# A minibinder at the acidic face of a phage connector protein

The target, the phage gp6-like head-tail connector protein from Limosilactobacillus mucosae: MLTEQFYKHWSGDKLDSIQCDTRFVDDINDDLQYFIDAETGMCCDDGYTRDELSLYVDDDKLIDEIMKVACHRYGCEMFGDEIRAEHPEQVLQAMMTVYAWIVFSKEMK

The starting binder, a 75-residue minibinder: QPTEEEIALKRAELTLKRAKNPKRLPRLLSLEVLIAILEALLEKGTENSPKIRSYYEQAIVEYKKAVERKRAAAQ

This is the structural model for those sequences.
Amino acid sequence: MLTEQFYKHWSGDKLDSIQCDTRFVDDINDDLQYFIDAETGMCCDDGYTRDELSLYVDDDKLIDEIMKVACHRYGCEMFGDEIRAEHPEQVLQAMMTVYAWIVFSKEMK
Amino acid sequence: QPTEEEIALKRAELTLKRAKNPKRLPRLLSLEVLIAILEALLEKGTENSPKIRSYYEQAIVEYKKAVERKRAAAQ
């Protein structure tokens, strides 16, 4: 059974970010991850979710709409390609909402 | 709407991109499982184009390097 694991990333002597490998995985068993910015304390998905969605959707407007809906639901914002929020559970929930959309779009032809 | 071949190509390309990013490499156990899945896909997946196969082969090389680094760090 997977548990959460955390890794520190350094830029020289300065802590840059904390990576969390969550207990959830994608369809090829790659970990779902979030990151905590050491300077601001803000959480993000480093654009991982939008990258994943882009495999299945060619239309950037549709991609942006899906991401926006998922983010609004959990109090997140899109910052560039990233889901960003104050708390990790917000980011993770938004990510998982997008993944659920992908699953249904694949299964509902 | 992308075709299955287009999705597979993008998946393989993204897999290699992720394998080369040290800030996104997962835990050792996950890497070992991922390598096994990718190797199985190459051995049994005769449907893959040469380009898709090349991306996965390169990703496996990168993930194996990551495994060695993580194992060395655990010593």

The target site combines a helix bearing Tyr48, Asp51, Glu52, Ser54, Leu55 and Tyr56, strands bearing Tyr7, His9 and Gln33, and aspartate-rich loops. All structures and binding effects are computed, not measured. Each design modifies the baseline, the best binder so far. Replaced residues are always the binder's, and their contact partners the target's.

## The first helix and adjoining loop

The first design has phenylalanine in place of Leu14, which rests on target Asp51 and Leu55, and leucine in place of Arg18, which pairs with Asp26 and Glu52. Against the baseline, it loses heavily on predicted binding. No reliable complex emerges, perhaps because leucine cannot supply those salt bridges.

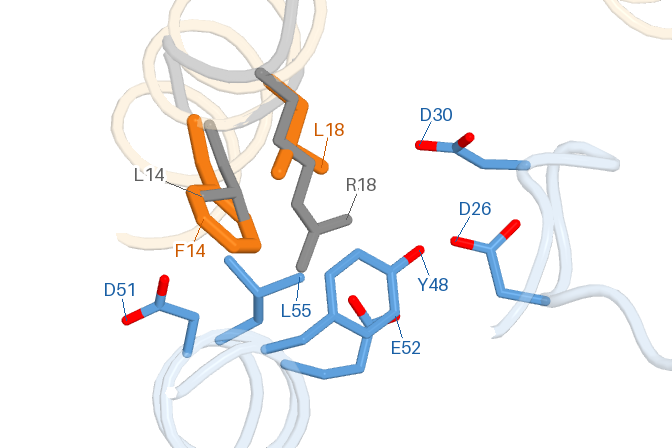
Replacements Leu14Phe and Arg18Leu near target Asp26, Asp51, Glu52 and Leu55, with old side chains gray, new ones orange and target residues blue. Here and below, any dashes link polar atoms that lie close in one sampled model; the text goes by what most predictions agree on, which may be fewer bonds.

Next come leucine in place of Pro22, glutamate in place of Arg24 and tryptophan in place of Leu34. Only Arg24 is well engaged, contacting target Gln33, Tyr48 and Asp51. Affinity is expected to decrease sharply. The binding mode is unresolved, and a reversed charge beside Asp51 is a plausible cause.

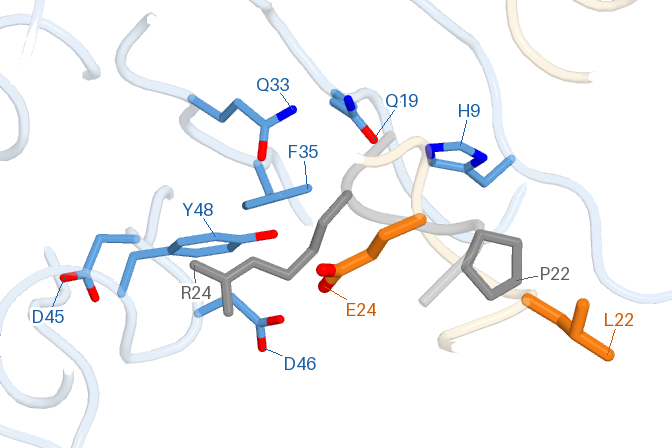
Arg24Glu and Pro22Leu near target His9, Gln33 and Tyr48.

Another design puts lysine in place of Arg24, the partner of target Asp51, and glutamine in place of the peripheral Leu34. With these in place, predicted binding falls, and the placement is uncertain. Positive charge alone may not substitute for arginine, although Gln34 could also be responsible.

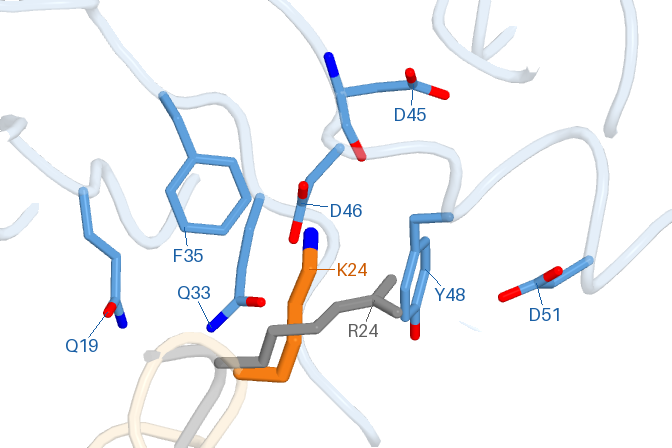
Arg24Lys near target Gln33, Tyr48 and Asp51.

Three loop replacements follow: aspartate in place of Arg24, asparagine in place of Pro26 and tyrosine in place of Arg27. The proline lies against target Asp31, and the arginines pair with Asp51 and Asp31, respectively. For this variant, modelled binding deteriorates greatly. No dependable arrangement is found; trading two cations for an acid and an aromatic presumably suits this acidic surface poorly.

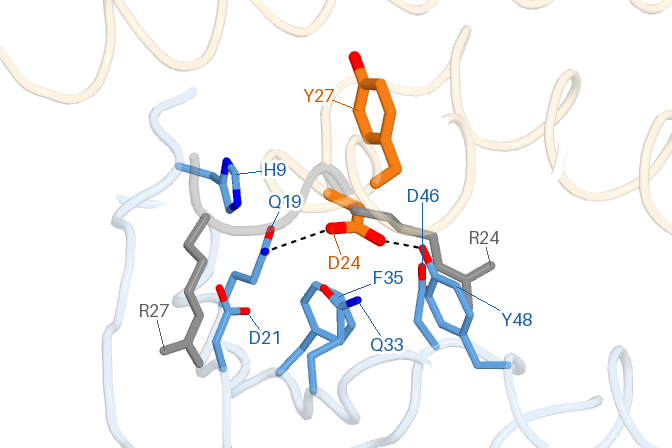
Arg24Asp and Arg27Tyr near target Asp21, Gln33 and Tyr48.

The binder is then modified with alanine in place of Pro2, which contacts target Tyr56 and Asp58, and methionine in place of Leu14, beside Asp51 and Leu55. Its predicted affinity falls steeply. With no trustworthy complex, the contacts cannot explain why such mild replacements cost so much.

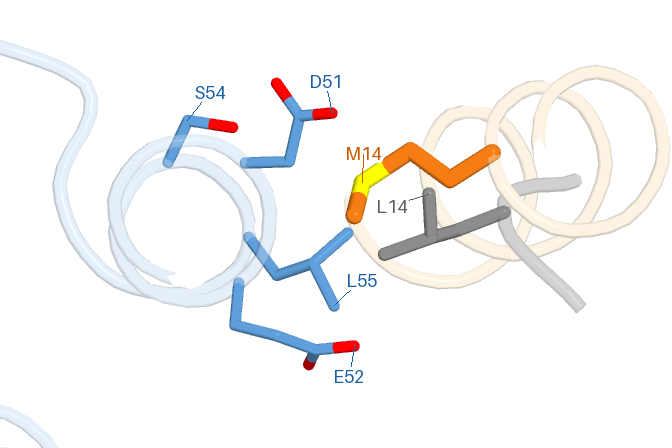
Leu14Met near target Asp51 and Leu55.

## The loop and the second helix

One design combines isoleucine in place of Leu14, proline in place of Arg27 and lysine in place of Ser30. Leu14 touches target Asp51 and Leu55, Arg27 bonds to Thr3, Asp21, Thr22 and Asp31, and Ser30 to Asp31. The binder is predicted to bind more avidly, and this becomes the baseline. In a shifted pose, Ile14 keeps the same partners, Pro27 lies against target Asp30, Gln33 and Tyr48, and Lys30 pairs with Asp26 and Asp30. These salt bridges may offset the loss of Arg27, but no replacement is isolated.

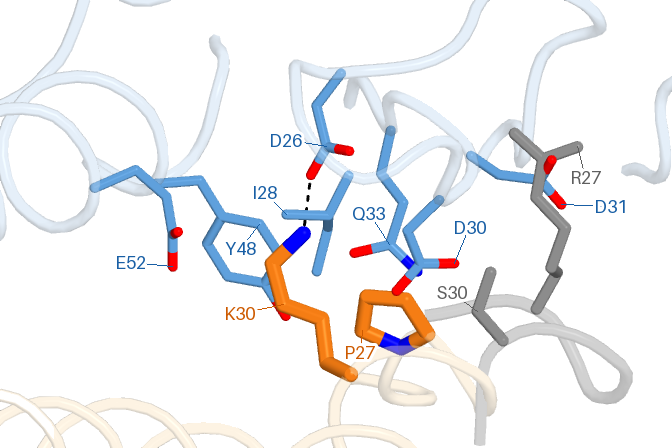
Arg27Pro and Ser30Lys near target Asp26, Asp30, Gln33 and Tyr48.

Isoleucine is next tried in place of Arg11, which contacts target Leu55 and hydrogen-bonds to Tyr56, with leucine in place of Pro27, beside Asp30, Gln33 and Tyr48. Against the baseline, the pair is predicted to lose by a wide margin. Ile11 retains only Leu55, Leu27 exchanges Tyr48 for Asp31, and binder Lys30 loses its bridge to Asp30. The missing polar bonds may account for this.

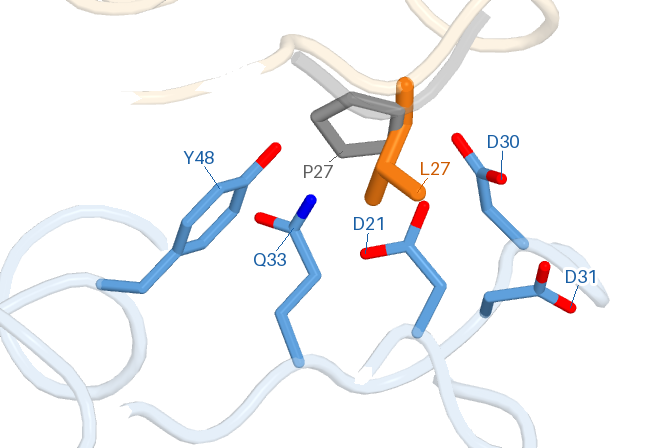
Pro27Leu near target Asp30, Asp31, Gln33 and Tyr48.

A further design has tyrosine in place of Arg11, the partner of target Tyr56, and aspartate in place of Leu29, which leans on Asp30. Affinity is expected to decrease substantially. Tyr11 touches target Ile28 and Leu55 but makes no bond to Tyr56, and Asp29 sits near Asp30, where like charges should repel.

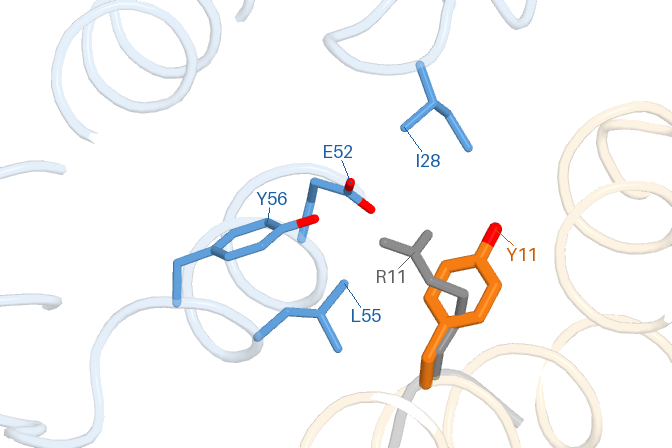
Arg11Tyr near target Ile28, Leu55 and Tyr56.

## Both helices along the target surface

Tryptophan goes in place of Lys10, which contacts target Leu55 and bonds to the Ser54 backbone, and tyrosine in place of Val33, beside Ile28. With both present, modelled binding falls markedly, leaving no credible complex. The rings may be too bulky, and tryptophan lacks lysine's flexible, charged tip.

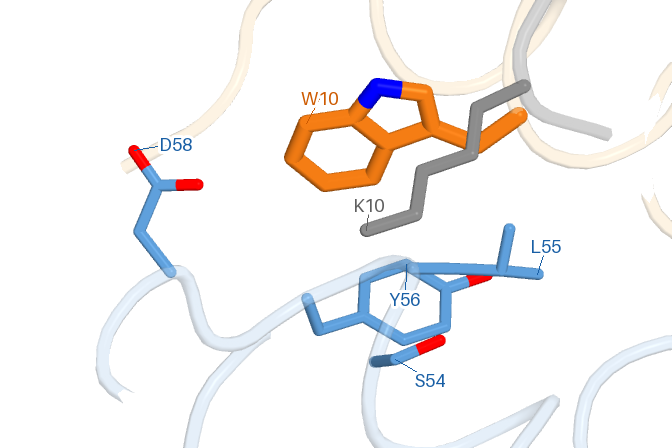
Lys10Trp near target Ser54 and Leu55.

The next design has phenylalanine in place of Ile7, tyrosine in place of Lys10 and lysine in place of Arg11. All three originals border target Leu55, Ile7 only faintly; Lys10 also bonds to Ser54, and Arg11 to Tyr56. Computed binding deteriorates severely. The docking is indeterminate, possibly because both hydrogen-bond donors change together.

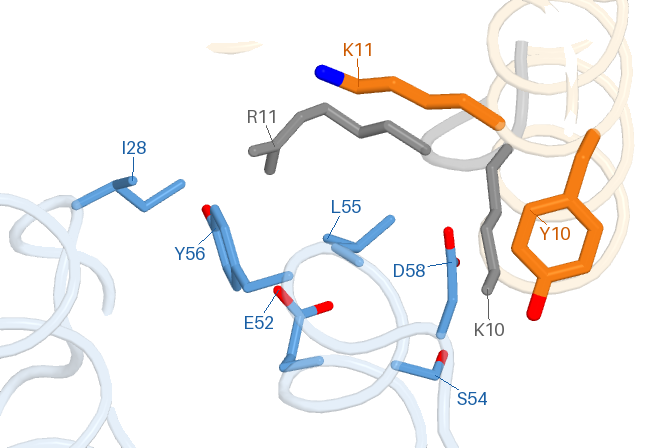
Lys10Tyr and Arg11Lys near target Ser54, Leu55 and Tyr56.

The binder then receives arginine in place of Lys17, serine in place of Leu29 and asparagine in place of Val33, positions that contact target Asp51, Asp30 and Ile28, respectively. Its predicted affinity rises, and all three are carried forward. Arg17 keeps the Asp51 salt bridge, while Ser29 and Asn33 make little contact. The gain may be indirect: the pose shifts, bringing binder Pro2 and Ile7 back against target Tyr56.

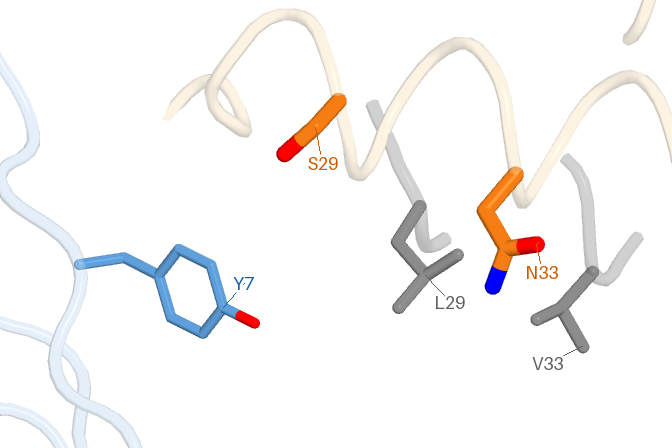
Leu29Ser and Val33Asn near target Tyr7.

Valine in place of Ile14, beside target Asp51, accompanies arginine in place of Lys30, which now touches Tyr7 and pairs with Asp21. The binder is expected to bind far less avidly. Val14 stays on Asp51, Arg30 moves to target Asp30 and Gln33, and binder Arg24 loses a bridge to Glu82. Other contacts form, so the size of the loss is not readily explained.

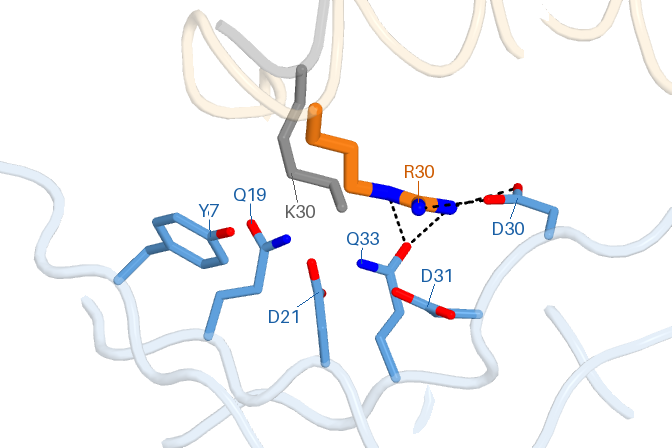
Lys30Arg near target Tyr7, Asp21, Asp30 and Gln33.

## The amino terminus, first helix and loop

This design has arginine in place of Pro2, valine in place of Arg11 and histidine in place of Arg17. Pro2 rests on target Tyr56, Arg11 engages Glu52, Leu55 and Tyr56, and Arg17 pairs with Asp51. Against the baseline, it is predicted to lose badly, with no well-defined complex. Valine and largely neutral histidine probably cannot maintain the two salt bridges.

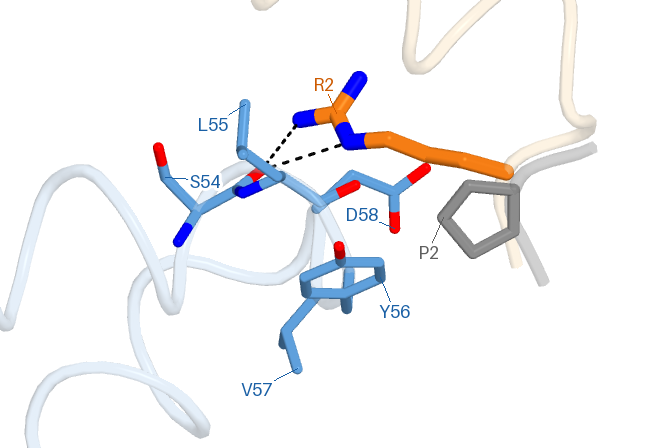
Pro2Arg near target Tyr56 and Asp58.

Next are glycine in place of the free Gln1, lysine in place of Arg17, paired with target Asp51, and leucine in place of Lys23, which contacts Asp46 and pairs with Asp81 and Glu82. Affinity is expected to decrease. Gly1 grazes target Asp58, Lys17 keeps Asp51, and Leu23 touches Ser11 and bonds through its backbone to His9. Binder Glu6 nears Asp58 and Arg24 trades Glu82 for Asp16, so the cause may be spread across the interface.

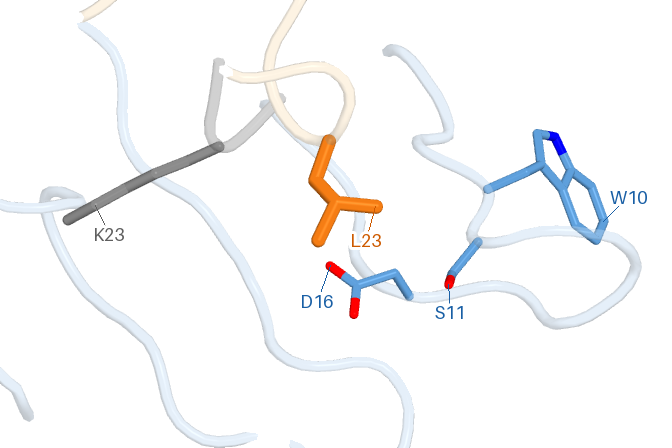
Lys23Leu near target Trp10, Ser11 and Asp16.

Methionine in place of Ile7, asparagine in place of Lys23 and phenylalanine in place of Pro26 are tested together. Ile7 covers target Leu55 and Tyr56, Lys23 pairs with Asp81 and Glu82, and Pro26 only brushes His9. With these in place, computed binding falls sharply. No convincing complex forms; losing proline's constraint on the loop is one possible reason.

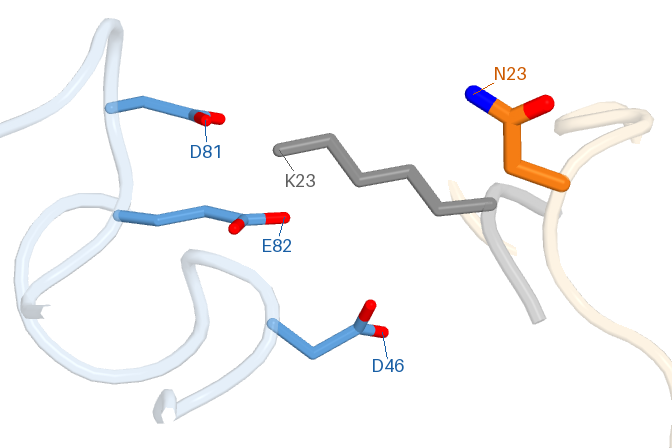
Lys23Asn near target Asp46, Asp81 and Glu82.

Another design has valine in place of both Ile7 and Arg11, which share target Leu55 and Tyr56, the arginine also pairing with Glu52. For this variant, predicted binding deteriorates greatly. Both valines touch only Leu55, and binder Lys23 loses its salt bridges. The side chains appear too short to reach Tyr56.

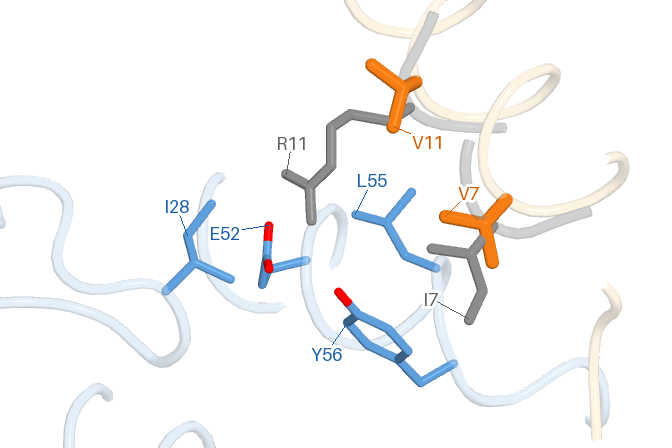
Arg11Val and Ile7Val near target Glu52, Leu55 and Tyr56.

## The third helix and the central contacts

The third helix is modified with glutamate in place of Lys64 and arginine in place of Lys70, neither of which has a persistent target contact. Predicted affinity rises, giving a new baseline. Glu64 remains free, but in a shifted pose Arg70 hydrogen-bonds to target Tyr7 and pairs with Asp21, plausibly extending the interface. Binder Lys23 gives up its acidic partners and gains a backbone bond to His9.

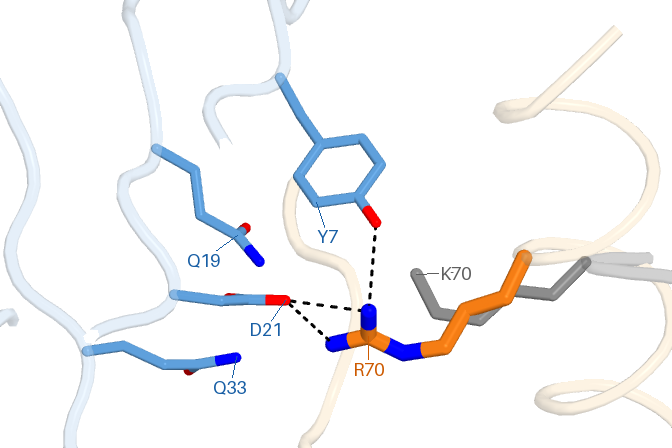
Lys70Arg near target Tyr7 and Asp21.

Tyrosine in place of Arg24, now engaging target Ser17, Phe35 and Asp46, is combined with lysine in place of Arg70, bound to Tyr7 and Asp21. The binder is predicted to bind much less avidly. Lys70 keeps both partners, whereas Tyr24 contacts target Gln19, Gln33 and Phe35 without the Asp46 salt bridge. Binder Leu25 and Ser29 also lose hydrogen bonds, suggesting that Arg24 helps position the loop.

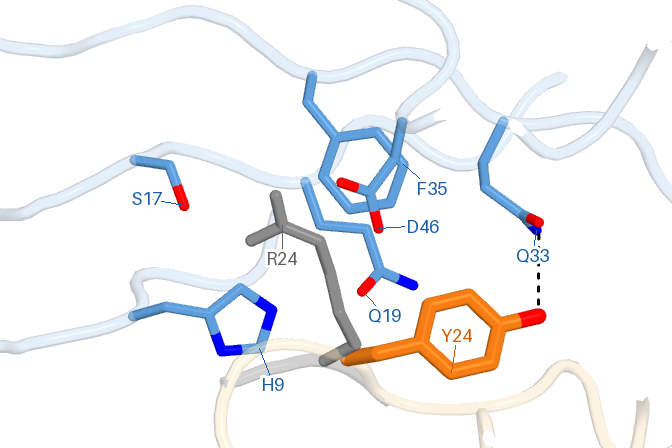
Arg24Tyr near target Ser17, Gln33, Phe35 and Asp46.

Glutamine in place of Ile14, which rests on target Asp51, is paired with leucine in place of Lys23, whose backbone bonds to His9. Against the baseline, this design wins on predicted binding and is retained. Gln14 contacts target Leu55 and hydrogen-bonds to Ser54 and the Asp51 backbone, so its amide seems to suit this partly polar patch. Leu23 keeps the His9 bond and touches Asp16, while binder Arg70 loses its bond to Tyr7. Unlike in the earlier Leu23 design, no salt bridges are given up at this position.

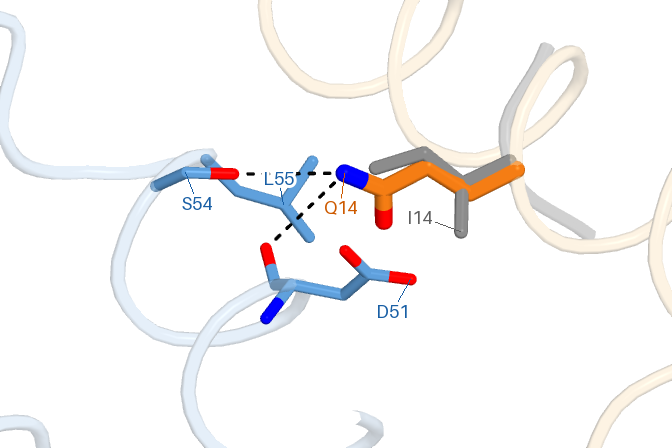
Ile14Gln near target Asp51, Ser54 and Leu55.

## The assembled interface

This last design is the best overall, with a confidently modelled interface and far stronger predicted binding than the start: QPTEEEIALKRAEQTLRRAKNPLRLPPLSKLENLIAILEALLEKGTENSPKIRSYYEQAIVEYEKAVERRRAAAQ

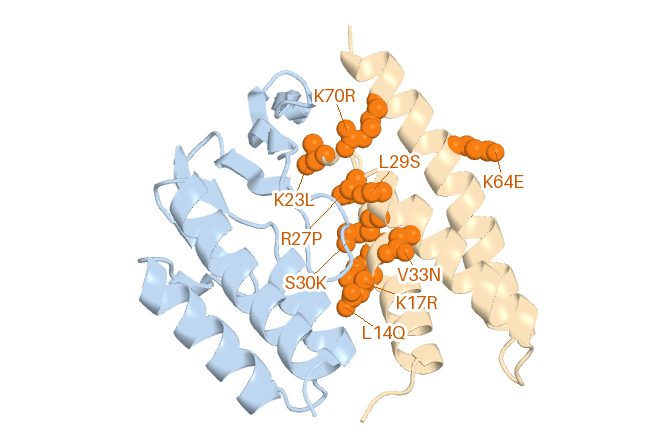
The final complex, with the target pale blue, the binder pale orange and side chains that differ from the start as orange spheres.

The predictions favor a binder that meets the target's acids with basic side chains: Arg11 at target Glu52, Arg17 and Arg18 at Asp51, Arg24 at Asp46, Lys30 at Asp26 and Asp30, and Arg70 at Asp21. Binder Pro2 and Ile7 supply nonpolar cover over target Tyr56 and Leu55, while Lys10 and Gln14 hydrogen-bond to Ser54. In the binder loop, Leu23 and Leu25 make backbone bonds to the target strands, and Pro27 rests on Gln33. The small polar binder residues Ser29 and Asn33 bond to target Asp31 and Asp30.

Because replacements always come in groups, individual preferences remain inferences. The most consistent is to keep Arg11 and Arg24, since every design replacing either, even with lysine, is predicted to bind less well. The predictions also disfavor acids at binder positions 24 and 29, aromatic rings at position 10, and short side chains that leave target Tyr56 uncovered.